# Nanobody mutants against CbpM

The target was the chaperone modulatory protein CbpM from Rhodospirillales. Its binding site lay across helices bearing both hydrophobic and charged side chains.

Target sequence: MIGIEVVVGQLSGLTRQDLERWISNQWVRPDIDDGTYVFREIDFARVRLIQELRDELLVNEEALPVVLLLLDQLYDQRRKMRELCDALRRTAPDDLRRKLAQHLVQSAL

Starting nanobody sequence: QVQLVESGGGLVQPGGSLRLSCAASGFFAFLLEINWVRQPPGKGLEWVSGIDMIFGDKTYADSVEGRFTIIRDNDKKMVYLQMTSLKTEDTAVYYCAREVYYIRIDDAWDGDVEGQGTQVTVSS

Modelled complex:
């Protein structure tokens, strides 16, 4: 876990003002411990994501919350699909499991 | 476009260890789930392990659980596969690939691989 000054120091081109604005917009939500921001590994990854969208993909600040919302929904759906597939692998009879896997591959094509 | 490049293969004796590397480049590389798949001689692809690059959740095939460890380094955009207690049946070309969740219902990997792979040979 790291403080805001460390985050700003580790990411070239990131200003404290930008990061505080992103927190105010709730695009990244670090913990608050005794009046100071505390960033976990996932919070740092979020900050890097926002910076890369802005600086490399040139997503303007009006579009950033839309892009972040869509990405969050995509990751949630991916996690749910993984959980479903893992549950089927553990509990389904072998012939059903193989039929379902084959069906899903065909549908993806 | 995400690009994935494997390295670190080699010849080892049974019971030995190797660490494979997967370098990820391109936009959204840190948004991916990265998977290791392998192709044993004369066989199709099979899924080995996966890791979520944002949340760090790790998954393993039953055949490698307890012996292999998947590791991420988001700063370097690298994923590693630390292999220990290697067996002759672990001999394969190893690839890293993007997510293909539906294949995890069965051991078979029907999706494409993008890289050249890295050869791991376990023999005495």
């Amino acid at each position: 876990m790291i403080g805001i000054e460390v985050v700003v120091g580790q990411l070239s081109g990131l200003t404290r003002q930008d990061l505080e604005r992103w927190i105010s917009n709730q695009w990244v939500r670090p913990d608050i411990d005794d009046g100071t921001y505390v960033f976990r590994e996932i919070d740092f990854a979020r900050v890097r994501l926002i910076q890369e969208l802005r600086d490399e993909l040139l997503v303007n600040e009006e579009a950033l919350p839309v892009v972040l919302l869509l990405l969050d929904q995509l990751y949630d759906q991916r996690r749910k699909m993984r959980e479903l597939c893992d549950a089927l692998r553990r509990t389904a009879p072998d012939d059903l499991r193989r039929k379902l896997a084959q069906h899903l591959v065909q549908s993806a094509l | 476009q995400v690009q994935l490049v494997e390295s670190g293969g080699g010849l080892v004796q049974p019971g030995g260890s190797l660490r494979l590397s997967c370098a990820a480049s391109g936009f959204f590389a840190f948004l991916l789930e990265i998977n290791w798949v392998r192709q044993p001689p004369g066989k199709g692809l099979e899924w080995v392990s996966g890791i979520d690059m944002i949340f760090g959740d790790k998954t393993y095939a039953d055949s490698v659980e307890g012996r292999f460890t998947i590791i991420r380094d988001n700063d370097k955009k690298m994923v590693y596969l630390q292999m220990t207690s290697l067996k002759t049946e672990d001999t394969a070309v190893y690839y890293c690939a993007r997510e293909v969740y539906y294949i995890r219902i069965d051991d078979a990997w029907d999706g494409d691989v993008e890289g050249q792979g890295t050869q791991v040979t376990v023999s005495s």

All structures and binding effects were predicted by computation, and none was measured experimentally. Mutations were always in the binder, and numbering is sequential along each chain rather than following an antibody scheme. The parent sequence means the best design at the time.

## 1. Phe30, Arg104 and Asp106

With asparagine in place of Phe30, proline in place of Arg104 and glutamate in place of Asp106, predicted binding deteriorated versus the starting sequence. Neither design could be placed reliably on CbpM, so contacts offered no explanation. The mutations were dropped.

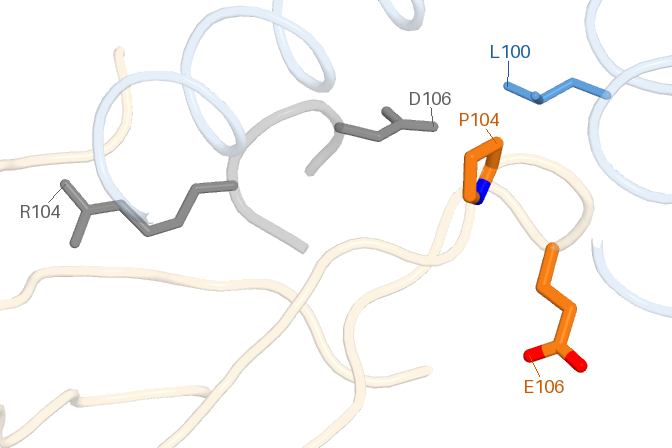
Proline at 104 and glutamate at 106 near target Leu100, with the old binder overlaid on the new pose (old side chains gray, new orange, target residues blue). These views use one predicted model apiece and draw its polar contacts as dashes; some don't hold up in repeat predictions, and the text doesn't count them.

## 2. Asp57, Tyr102 and Ile105

Relative to the parent sequence, tyrosine in place of Asp57 and leucines in place of Tyr102 and Ile105 did not appreciably alter the modelled association. The binding mode remained uncertain, and the parent stayed.

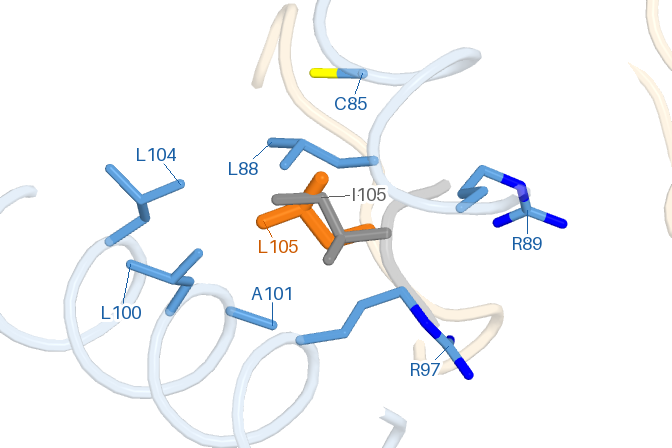
Leucine in place of Ile105, near target Cys85, Leu88 and Arg97.

## 3. Phe28 and Thr59

With tryptophan in place of Phe28 and tyrosine in place of Thr59, predicted affinity stood about level with the parent's. The added aromatic bulk produced no dependable pose and was not kept.

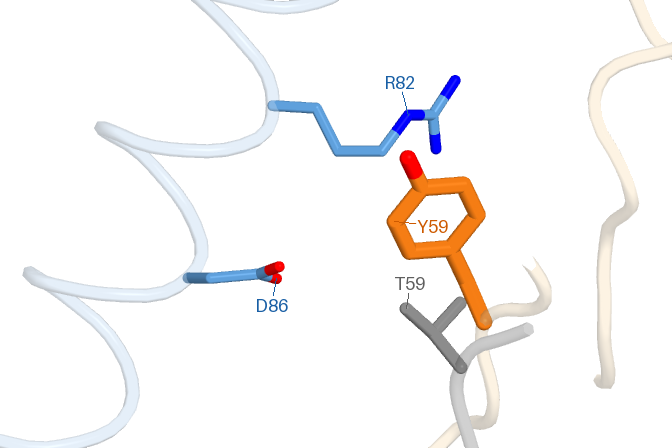
Tyrosine in place of Thr59, near target Arg82 and Asp86.

## 4. Phe55 and Tyr101

The mutant with glutamate in place of Phe55 and glutamine in place of Tyr101 was expected to bind about as well as the parent. Two rings became polar chains, but with the complex still undefined, this said little about either position. Neither mutation was retained.

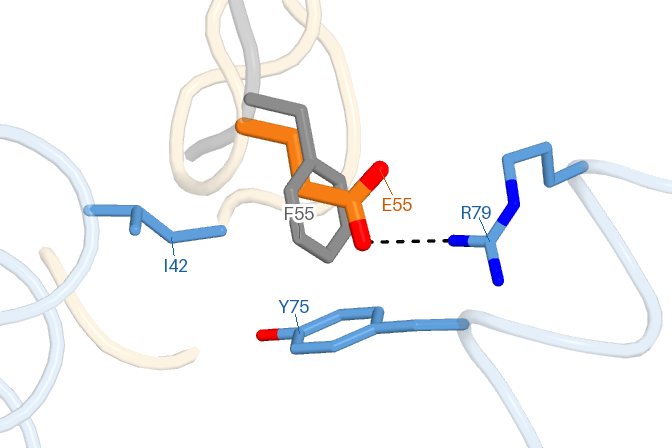
Glutamate in place of Phe55, near target Ile42, Tyr75 and Arg79.

## 5. Tyr101 and Asp110

Asparagine in place of Tyr101 and isoleucine in place of Asp110 together neither helped nor hurt computed binding. This mutant did adopt a credible pose, with Ile110 against target Leu104 and Val105 and Asn101 lacking a stable partner. That hydrophobic contact brought no net advantage, so the parent remained.

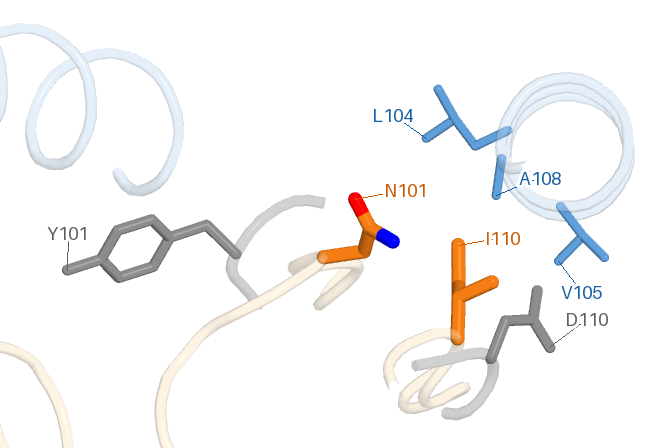
Isoleucine at 110 and asparagine at 101, with target Leu104, Val105 and Ala108 and the old binder overlaid on the new pose.

## 6. Phe28, Ile54 and Tyr101

With alanine in place of Phe28, valine in place of Ile54 and tryptophan in place of Tyr101, predicted binding held steady. There was no trustworthy pose to interpret, and the mutant was set aside.

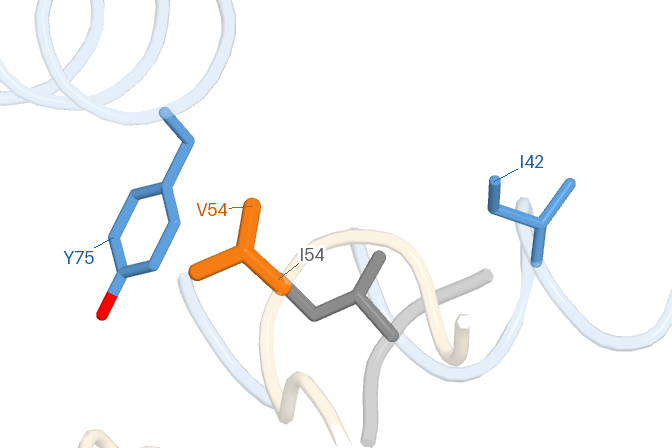
Valine in place of Ile54, near target Ile42 and Tyr75.

## 7. Phe55

Relative to the parent sequence, tyrosine in place of Phe55 strengthened the modelled association. The binder now had a defined pose, with this CDR2 ring against target Ile42 and Tyr75. The added hydroxyl may have suited the partly polar surroundings, although no hydrogen bond from it was evident. This mutant became the parent.

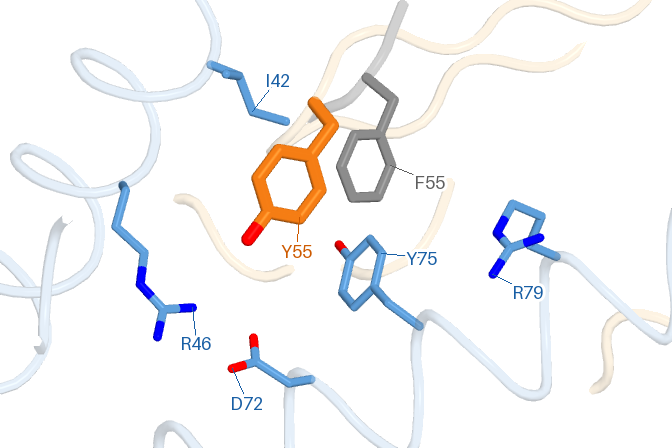
Tyrosine in place of Phe55, near target Ile42, Arg46, Asp72 and Tyr75.

## 8. Ala29 and Tyr101

With histidine in place of Ala29 and tryptophan in place of Tyr101, computed affinity stood roughly level with the parent's. In CDR1, Ala29's backbone hydrogen bond to target Glu52 gave way to histidine hydrogen bonds with Glu52 and Glu56. In CDR3, previously unengaged position 101 reached target Leu74, Gln77 and Arg78. Binder Asn74 left target Arg48, possibly offsetting these gains. The parent was kept.

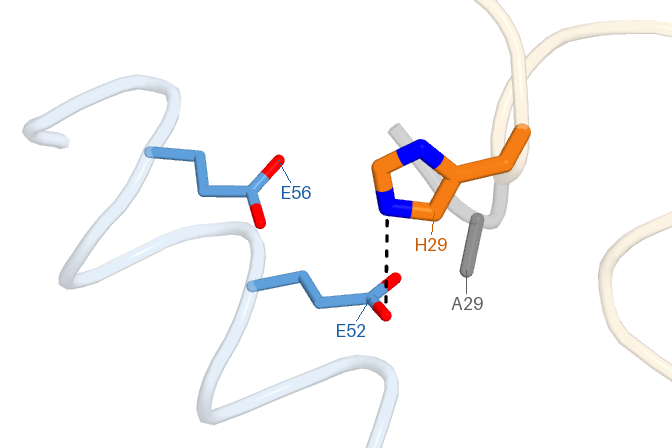
Histidine in place of Ala29, near target Glu52 and Glu56.

## 9. Ile105 and Trp109

The mutant with tyrosine in place of Ile105 and serine in place of Trp109 was predicted to bind better. Like isoleucine, Tyr105 lay against target Cys85, Arg97, Leu100 and Ala101, but it traded Leu104 for Leu88, Arg89 and a backbone hydrogen bond to Arg97. Position 109 had no lasting contact before or after.

The pose also shifted: binder Leu31 engaged target Leu71 and Arg78, while binder Glu33 lost its salt bridge to Arg78. Neither mutation could be credited alone, and both were carried forward.

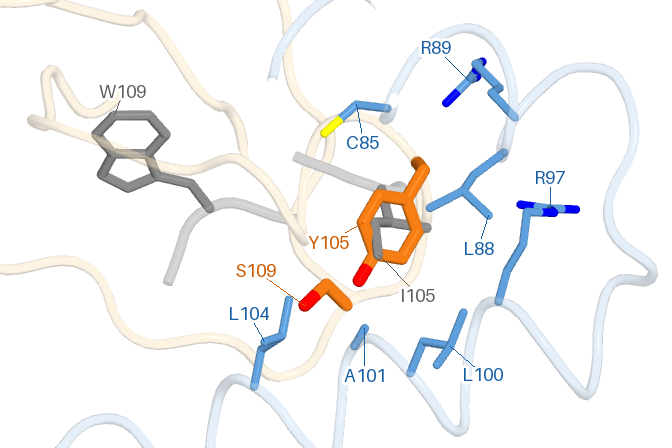
Tyrosine at 105 and serine at 109, with target Cys85, Leu88, Arg89 and Arg97.

## 10. Phe28, Phe30 and Tyr105

Proline in place of Phe28, leucine in place of Phe30 and isoleucine in place of Tyr105 together helped predicted binding greatly. Pro28 met target Leu57, whereas Phe28 had lacked a stable partner. Leu30 kept only target Glu52, losing Leu49, Leu53 and Leu57. Ile105 also touched less, retaining target Cys85 and Arg97 and the backbone hydrogen bond.

Elsewhere, binder Ile54 reached target Leu74, and binder Tyr55 gained target Leu49 and a hydrogen bond to Asp72. The smaller side chains may have let CDR2 seat more closely. All three entered the parent sequence.

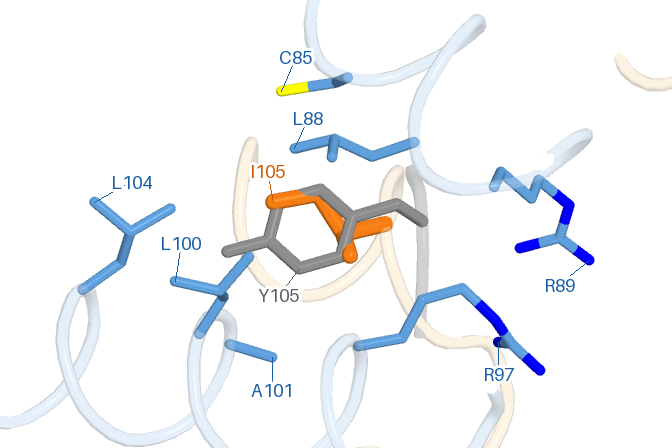
Isoleucine in place of Tyr105, near target Cys85 and Arg97.

## 11. Leu31

With valine in place of Leu31, modelled binding deteriorated sharply. Leucine had rested against target Leu71 and made a backbone hydrogen bond to Arg78. Valine did neither, and nearby binder Pro28, Leu30 and Glu33 also lost contacts. Being shorter and beta-branched, valine probably could not anchor the loop, and it was rejected.

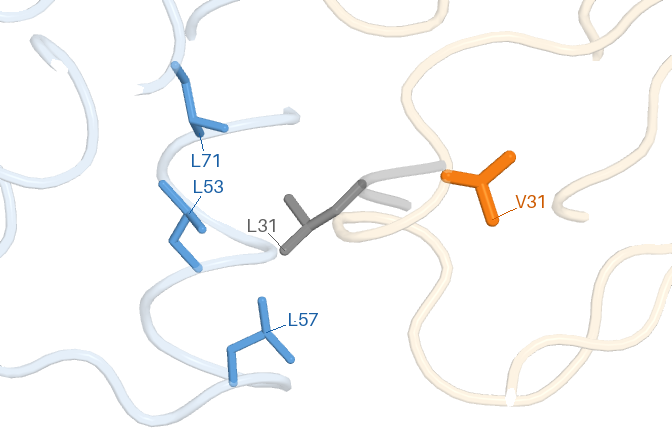
Valine in place of Leu31, near target Leu53, Leu57 and Leu71.

## 12. Asp57

Relative to the parent sequence, serine in place of Asp57 weakened the predicted association. Aspartate had hydrogen-bonded to target Tyr75 and formed a salt bridge with Arg82, whereas serine only grazed Tyr75. Losing the charge was a likely cause, though binder Leu31 also lost its hold. Asp57 stayed.

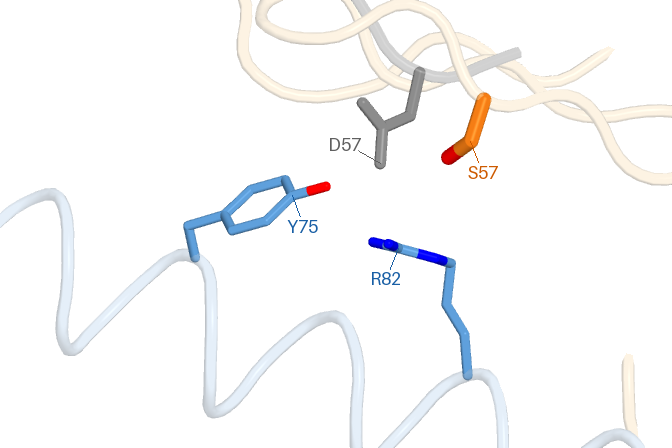
Serine in place of Asp57, near target Tyr75 and Arg82.

## 13. Tyr102, Arg104 and Asp107

With tryptophan in place of Tyr102, asparagine in place of Arg104 and lysine in place of Asp107, computed affinity stood far below the parent's. Salt bridges from binder 104 to target Asp86 and from binder 107 to target Arg89 disappeared, and position 102 lost target Leu104. Broken charge pairing plausibly contributed, but the effects could not be separated. None was kept.

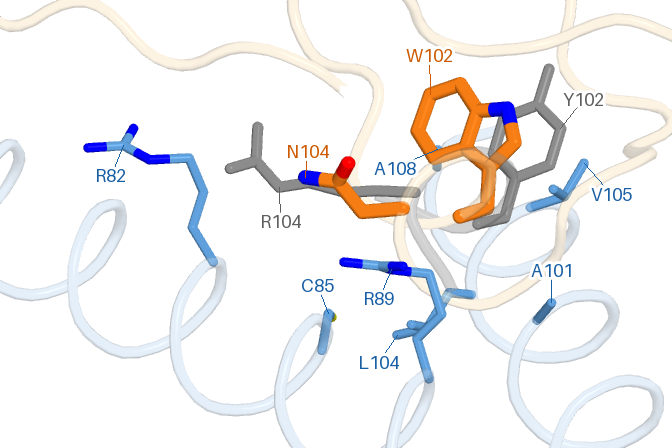
Asparagine at 104 and tryptophan at 102, with target Arg82, Arg89, Ala101 and Val105.

## 14. Ile54, Asp57 and Tyr101

The mutant with valine in place of Ile54, glutamate in place of Asp57 and tryptophan in place of Tyr101 was expected to bind much worse. Position 54 moved from target Leu74 and Tyr75 to Leu49. Glu57 preserved the salt bridge to target Arg82 but lost Tyr75, while Trp101 added contact with Arg82. Disruption around CDR2 may have outweighed that addition, and the mutant was dropped.

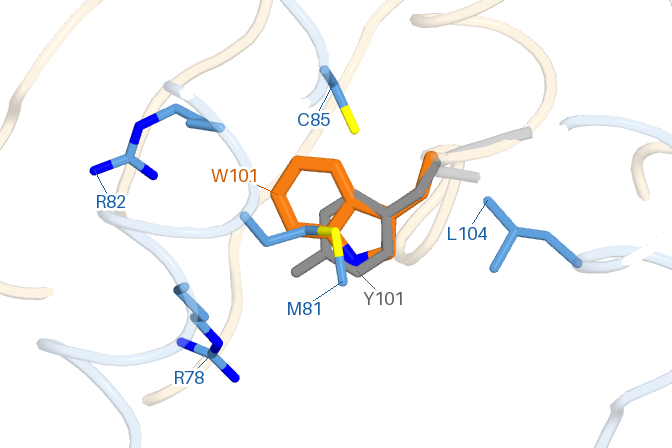
Tryptophan in place of Tyr101, near target Met81, Arg82 and Cys85.

## 15. Pro28, Asp52 and Tyr102

Valine in place of Pro28, leucine in place of Asp52 and phenylalanine in place of Tyr102 together hurt predicted binding. Val28 lost target Leu57, while Phe102 kept tyrosine's partners. Leu52 still touched target Tyr75 but could not reproduce aspartate's salt bridges to Arg78 and Arg82, a plausible part of the cost. The parent remained.

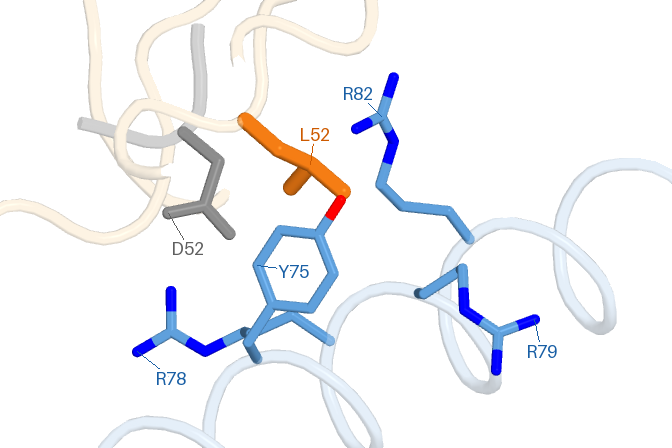
Leucine in place of Asp52, near target Tyr75, Arg78, Arg79 and Arg82.

## 16. Tyr101

With methionine in place of Tyr101, computed binding held steady. Methionine preserved the packing against target Met81 and Cys85 and added Arg82, suggesting that a flexible hydrophobic chain could stand in for the ring. Tyrosine was retained.

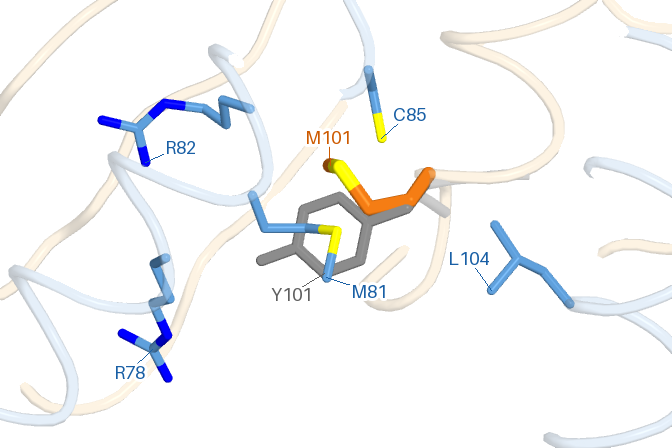
Methionine in place of Tyr101, near target Met81, Arg82 and Cys85.

## 17. Ile54 and Asp107

Relative to the parent sequence, valine in place of Ile54 and glycine in place of Asp107 weakened the modelled association. Val54 exchanged target Leu74 for Leu49, and Gly107 gave up the salt bridge to target Arg89. Binder Asp52 also lost its bridges to target Arg78 and Arg82. Either mutation could have been responsible, and both were discarded.

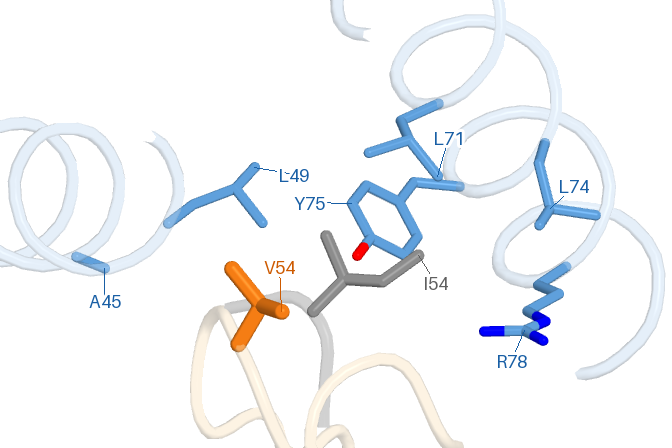
Valine in place of Ile54, near target Leu49, Leu74 and Tyr75.

## The best design and what CbpM favored

Mutant 10 was best overall, with a confidently modelled interface and far better predicted binding than the start. It differed from the start by Pro28, Leu30, Tyr55 and Ser109.

Final sequence: QVQLVESGGGLVQPGGSLRLSCAASGFPALLLEINWVRQPPGKGLEWVSGIDMIYGDKTYADSVEGRFTIIRDNDKKMVYLQMTSLKTEDTAVYYCAREVYYIRIDDASDGDVEGQGTQVTVSS

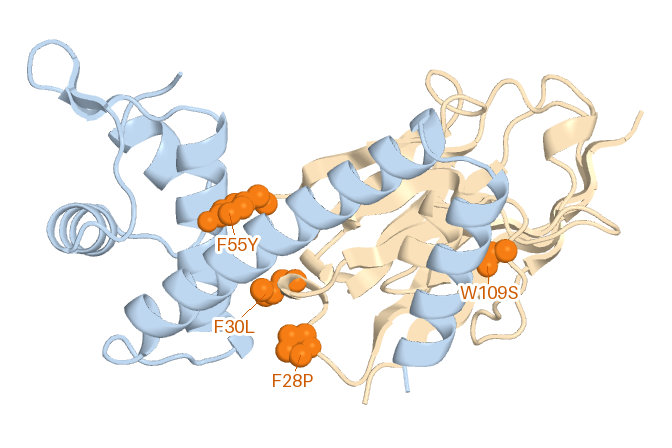
The final complex, with CbpM pale blue, the binder pale orange and side chains differing from the start as orange spheres.

Single mutations gave the clearest guidance. The predictions favored tyrosine at binder position 55 against target Ile42 and Tyr75, leucine at 31 reaching target Leu71, and aspartate at 57 pairing with target Tyr75 and Arg82. Position 101 accepted either tyrosine or methionine.

Combined mutations and the final model supported charge matching: binder Glu33 and Asp52 by target Arg78 and Arg82, Asp106 by target Arg97, Asp107 by target Arg89, and Arg104 by target Asp86. Binder Pro28, Leu30, Ile54, Ile105 and an aromatic ring at 102 supplied the surrounding packing.

The predictions disfavored shortening Leu31 and, less certainly, Ile54, as well as removing or reversing paired charges. Larger side chains with more contacts did not reliably improve predicted binding.